# Mutating a minibinder against a Pseudomonas ArsR family regulator

The target is an ArsR family transcriptional regulator from Pseudomonas.

Target sequence: MTELATQSPTSPAAVFFKPEAMAHLVRLVLTDRSAAATLIALWSNVGEGGTVRVTQAAIAHECDITLRRLSKDLAYLVDGAWIELVEVSFEPGGPLVCVVNKSILQMMKPEELA

Starting binder sequence: SRMKRLLLDFLQFLVDMLEAAGSEEAKALIVETRALMEDIEENWQPDGDGTGPDAFFAVYNAYRRRHGQ

All structures and effects on binding described here are computed predictions, and none has been measured in a laboratory.

## Helix 1 and its neighbours

Is the binder mutation L7V predicted to be favourable for binding? No, it is highly unfavourable, and the starting design remains the current lead. Binder L7, in helix 1, rests against target V29, R33, A36 and A37, whereas the mutant has no reliable placement on the target. Valine is shorter and less suited to a helix, so it probably fills this space poorly.

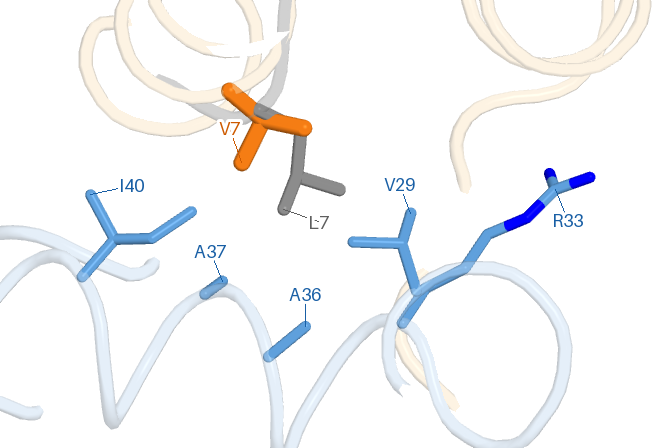
Binder L7V with target V29, R33, A36 and A37, showing the old side chain in gray, the new one in orange and target residues in blue. These views use one predicted model apiece and draw its polar contacts as dashes; the description keeps to bonds found in a majority of the models.

Would the L18Y mutant bind more weakly than the current lead, or more strongly? Far more weakly, according to the prediction. Binder L18 touches target M22, a flexible, nonpolar partner for leucine. With tyrosine, no convincing complex forms, perhaps because the site cannot accommodate a rigid ring with a polar tip.

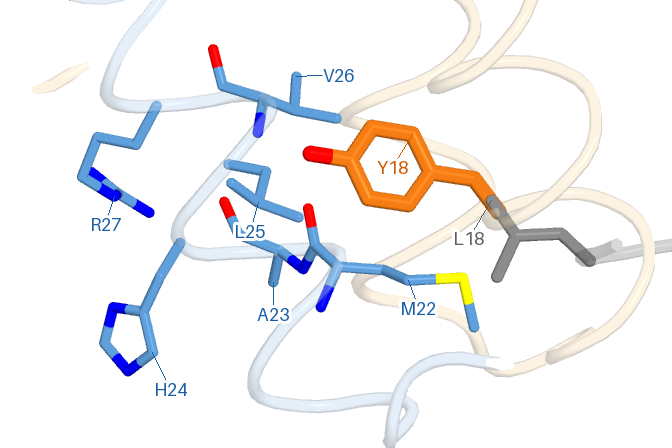
Binder L18Y, laid onto the earlier design's pose, with target M22, A23, L25 and V26.

If M17I and L18F were the only differences from the current lead, would binding stay the same? No, it is expected to fall sharply. Binder M17 lies against target F16, F17 and M22, and binder L18 shares that methionine; the mutant's position is uncertain. A second poor result with a ring at position 18 suggests crowding, although the branched isoleucine at 17 could also be responsible.

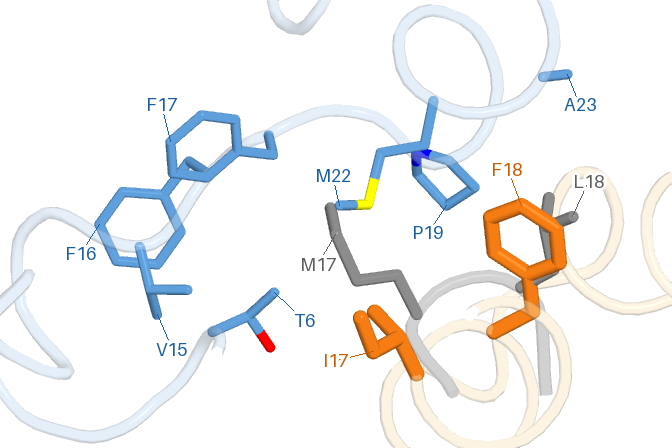
Binder M17I and L18F with target F16, F17, P19 and M22.

Could F10Y give the binder a tighter hold on the target? No, the modelled hold is much looser. Binder F10 sits among target F17, L25, I40 and W43, and the mutant cannot be placed with confidence. Tyrosine adds only a hydroxyl, which is probably costly to bury in such a hydrophobic pocket.

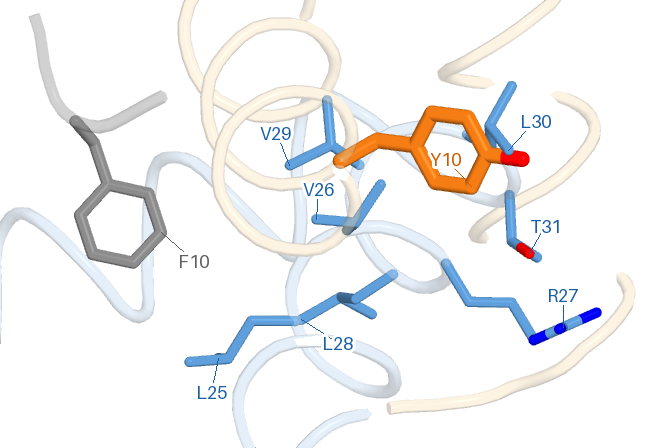
Binder F10Y, laid onto the earlier design's pose, with target L25, V26, L28 and V29.

Would you call F10L a favourable change? No, it is predicted to be very unfavourable. Leucine keeps the position nonpolar, yet the fit against target F17, L25, I40 and W43 gives way to an ill-defined complex. Taken with F10Y, this suggests that the pocket needs the size and flat shape of phenylalanine as well as its hydrophobicity.

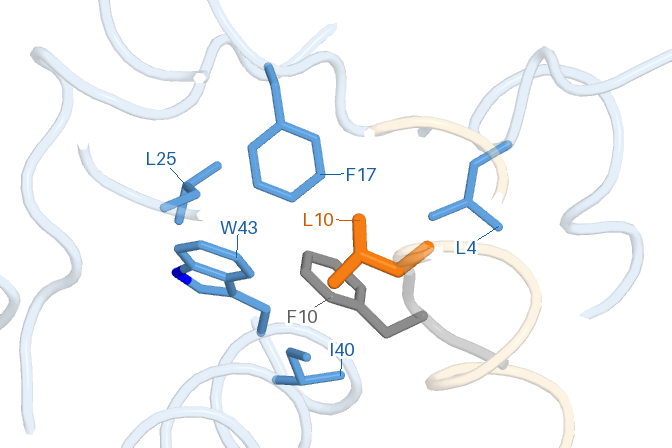
Binder F10L with target F17, L25, I40 and W43.

Would a mutant carrying L29F and F57W be weaker or stronger than the current lead? Its computed binding is far weaker. Binder L29, in helix 2, meets target M22, A23 and V26, while binder F57, in helix 3, has no consistent partner. The mutant finds no dependable binding position. A ring at 29 may be too bulky, but its effect cannot be separated from that of the tryptophan.

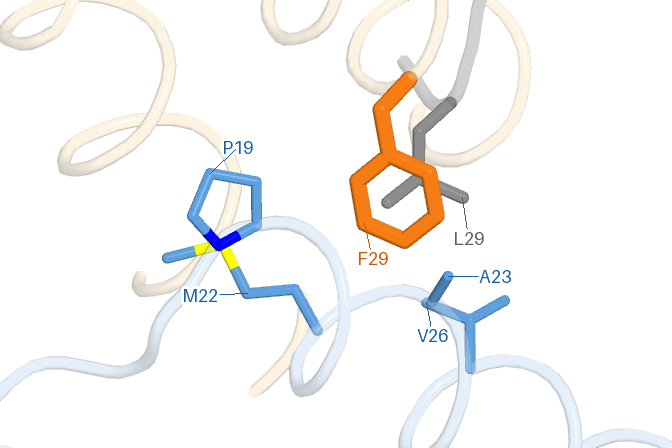
Binder L29F with target P19, M22, A23 and V26.

## The two ends of helix 1 and the face of helix 2

With only M3Y and M17I changed, would binding remain the same? No, predicted binding decreases. Binder M3 fits against target S34, A37 and C63, and binder M17 against target F16, F17 and M22; where the mutant sits is unclear. Both mutations replace a flexible chain with a stiffer shape, which may fit less well. M17I appears in both this mutant and an earlier poor one, but is not tested alone.

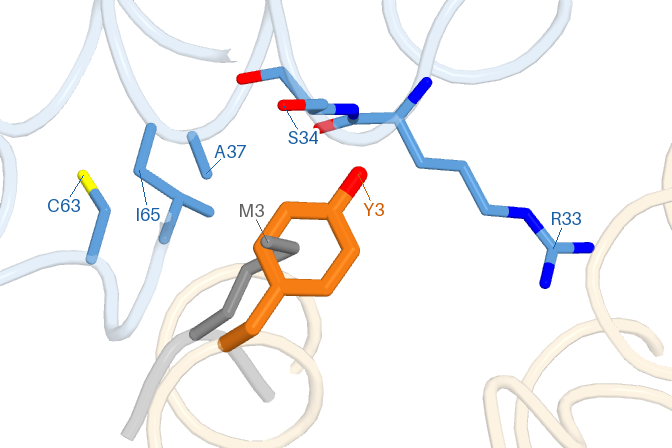
Binder M3Y with target S34, A37 and C63.

Could A21I tighten the binder's hold? Yes, the predicted hold is tighter, and this mutant becomes the current lead. Binder A21 makes no lasting contact, whereas I21 reaches target P19. The larger nonpolar side chain probably extends the hydrophobic face of helix 1 onto the proline ring.

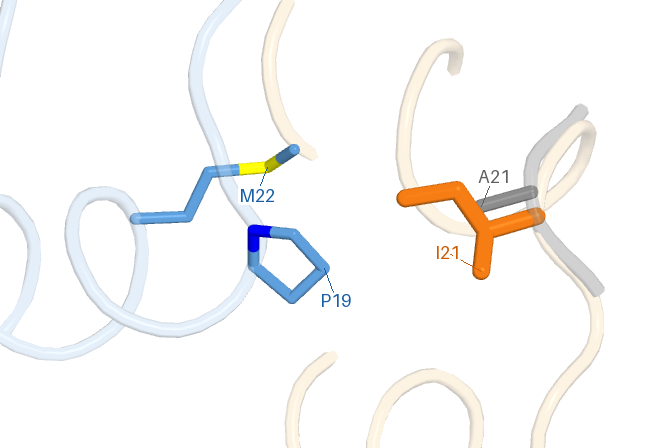
Binder A21I with target P19 and M22.

Is I21L together with L36R favourable for binding? No, the pair is computed to be strongly unfavourable, so the current lead keeps I21 and L36. Binder I21 touches target P19, and binder L36, in helix 2, covers target V29 and L30. The mutant has no well-defined place on the target. Putting a charge against two nonpolar residues is a plausible cause, though the altered branching at 21 may contribute.

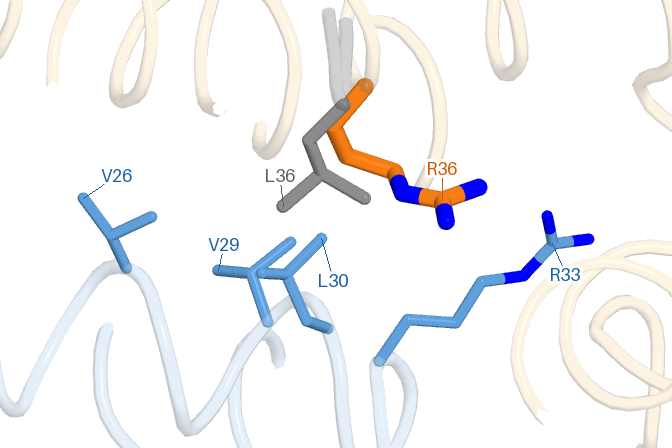
Binder L36R with target V26, V29, L30 and R33.

Would R2H with L36M make binding weaker or stronger? Much weaker, in the prediction. In the current lead, binder R2 hydrogen bonds to the backbone and side chain of target H61 and forms a salt bridge with target D64, while binder L36 lies on target V29 and L30. No trustworthy arrangement emerges for the mutant. Histidine is shorter and mostly uncharged, and methionine is more flexible than leucine, so either could be at fault.

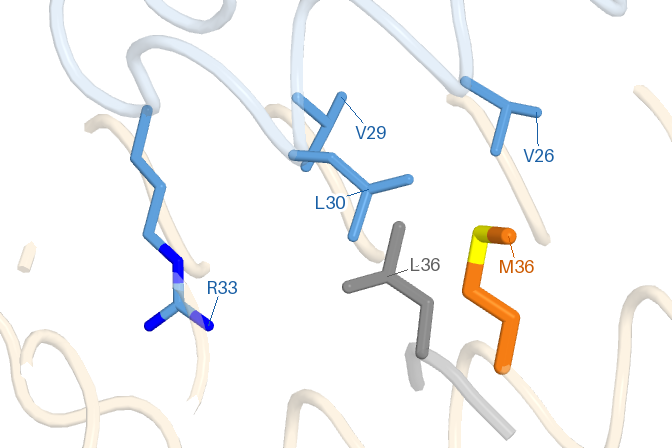
Binder L36M, laid onto the earlier design's pose, with target V26, V29, L30 and R33.

## Helix 3, the loop before it and the hydrophobic centre

If F56A and F57N were the only differences from the current lead, would binding be unchanged? No, it is predicted to increase, and both mutations are carried forward. Neither binder phenylalanine has a regular target contact. In the mutant, binder A56 rests on target R68 and its backbone hydrogen bonds to target S71, which binder N57 only grazes.

The binder also shifts on the target. The backbone of binder G48 now bonds to target R69, and those of binder A55 and A58 to target S71. Removing the bulky rings may let the main chain approach these polar partners, although neither mutation can take the credit alone.

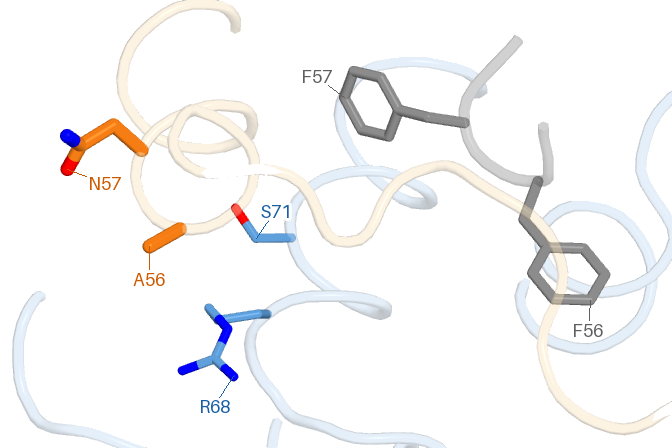
Binder F56A and F57N with target R68 and S71, the old binder laid onto the new pose.

Might T33I and G50D give a tighter hold? No, the modelled hold stays similar, and neither is kept. Binder I33 touches target V26 just as T33 does. Binder G50 merely brushes target R69 and K72, whereas D50 lies against target R68 and R69 and hydrogen bonds to target T66 and the backbone of R69. Meanwhile, binder L11 loses target V29. That loss, or the cost of taking water away from aspartate, may cancel the new bonds.

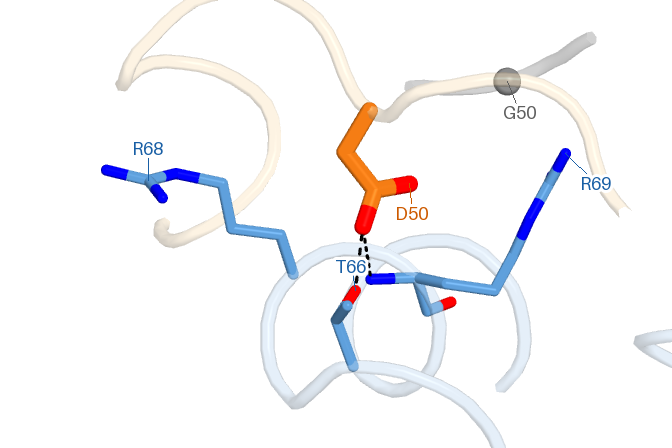
Binder G50D with target T66, R68 and R69, the old binder laid onto the new pose.

Is F10V a favourable change to the current lead? No, predicted binding is far poorer. Binder F10 still occupies the pocket of target F17, L25, I40 and W43, and the valine mutant yields no credible complex. Valine probably leaves much of that space empty. With tyrosine and leucine also faring badly, the pocket appears to prefer a full, wholly nonpolar ring.

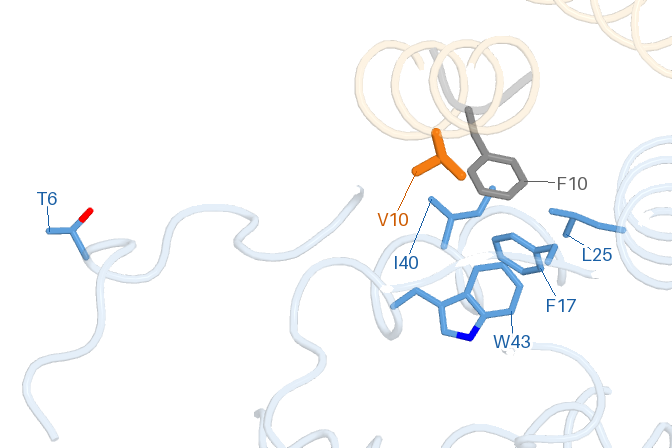
Binder F10V with target F17, L25, I40 and W43.

Would the mutant with D47P and G48E bind more weakly or more strongly? More strongly, by the prediction, and it becomes the current lead. In the loop, binder D47 hardly reaches target R33, whereas P47 settles against target S34. Binder E48 keeps the backbone hydrogen bond that glycine makes to target R69. Elsewhere, binder M3 gains contact with target C63, and binder W44 leaves target R33.

Proline and the loss of a glycine may both stiffen the loop. D47P also removes a negative charge that lies near target D64 in the starting design. The share due to each mutation is unknown.

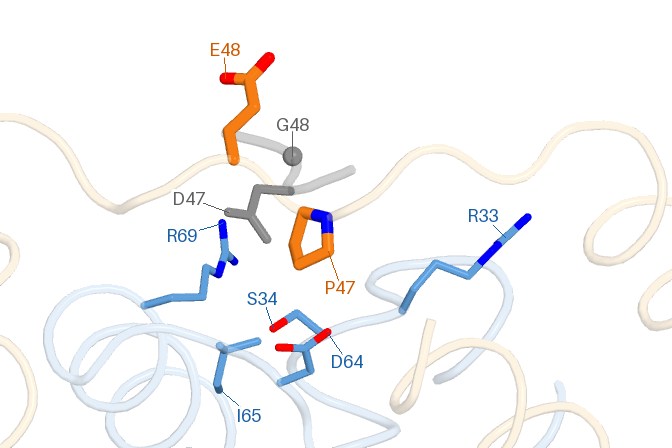
Binder D47P and G48E with target R33, S34, D64 and R69.

If T33L were the sole difference, would binding hold steady? No, it is expected to decrease, so T33 stays. Either binder side chain contacts target V26, but in the mutant binder E32 loses that same valine and binder L11 loses target V29. Leucine may nudge its neighbours out of place. Isoleucine, branched near the backbone like threonine, seems tolerated, though it is seen only alongside G50D and with the same loss at L11.

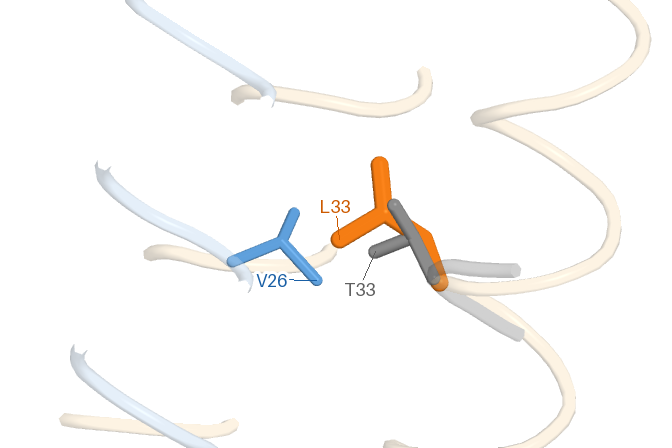
Binder T33L with target V26.

## Across the three helices

Could L7E with Y60L strengthen the binder's grip? No, the computed grip is far looser. Binder L7 nestles among target V29, R33, A36 and A37. Binder Y60 lies along target V88, S89 and F90 and hydrogen bonds to the backbone of the last two. The mutant cannot be positioned reliably. Glutamate would bring charge into a largely nonpolar site, and leucine lacks tyrosine's ring and hydroxyl, so both may do harm.

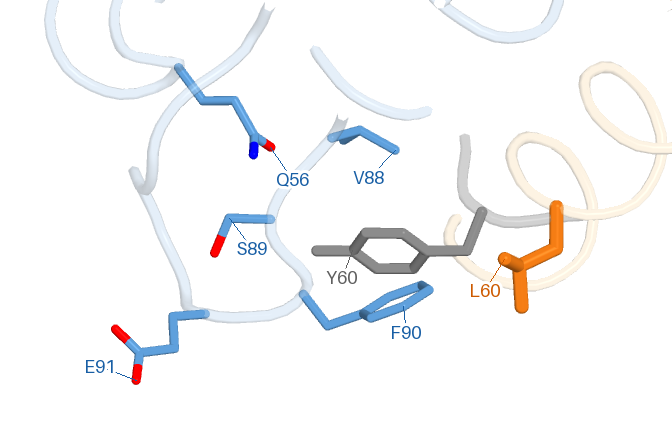
Binder Y60L with target V88, S89 and F90.

Are F13L and V59I, made together, favourable for binding? No, they are predicted to be unfavourable and are dropped. Binder position 13 has no persistent contact in either the current lead or the mutant. Binder I59 keeps valine's packing with target S71, L74 and V88 and adds target L85, but loses the backbone-to-backbone hydrogen bond with S71. Binder Y60 also stops packing against target S89, and binder Y63 loses its bond to the backbone of target V86. The extra bulk may displace helix 3, although an indirect effect of F13L remains possible.

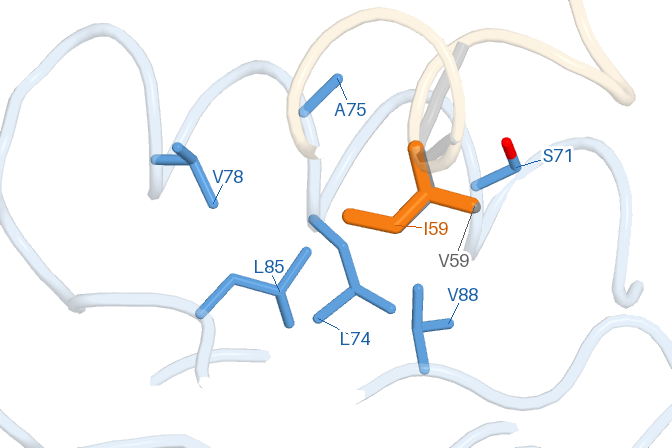
Binder V59I with target S71, L74, L85 and V88.

Would the E25A mutant be weaker or stronger than the current lead? Probably neither: predicted binding is roughly equal, and E25 is retained. Binder E25, in helix 2, only skims target P19, and A25 has no stable contact. Binder L6 picks up target E62 without evident benefit. The side chain at 25 therefore seems to contribute little.

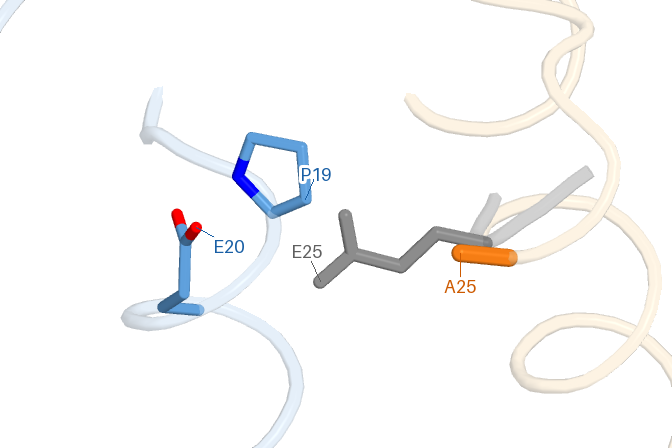
Binder E25A with target P19 and E20.

## The whole interface

The best design carries A21I, D47P, G48E, F56A and F57N. It is predicted to bind far better than the starting design, and its interface is modelled with confidence.

Its sequence is: SRMKRLLLDFLQFLVDMLEAIGSEEAKALIVETRALMEDIEENWQPPEDGTGPDAANAVYNAYRRRHGQ

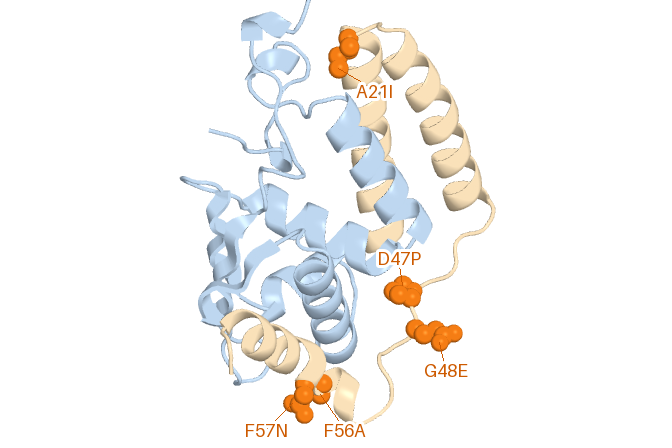
The final complex, with the target in pale blue, the binder in pale orange and the side chains that differ from the start as orange spheres.

The predictions favour a closely fitted hydrophobic face on helices 1 and 2. The clearest preferences, from single mutations, are for binder L7 against target V29, A36 and A37, binder F10 among target F17, L25 and I40, binder L18 on target M22, and binder I21 on target P19. Threonine is preferred to leucine at binder position 33. Binder M3, M17, L29 and L36 add further nonpolar contacts, though the case for keeping them rests on paired mutations.

Around that face, the modelled complex pairs opposite charges: binder R2 with target D64, binder D39 with target R33, and binder R65 with target D79. The last two are not tested by mutation.

In the loop and helix 3, the predictions favour a backbone that can hydrogen bond to target R68, R69 and S71, as seen with the binder pairs P47 and E48, and A56 and N57. A compact binder V59 sits beside target S71, while the tyrosines at binder positions 60 and 63 supply both packing and hydrogen bonds along target L85 to F90.

The predictions argue against shortening binder L7, shrinking F10 or adding a hydroxyl to it, and placing a ring at 18. Less certainly, they discourage rings at binder positions 3 and 29, charges at 7 and 36, extra bulk at 59, and the loss of R2 or Y60. Added contacts alone do not ensure better predicted binding, so weigh each against what it displaces.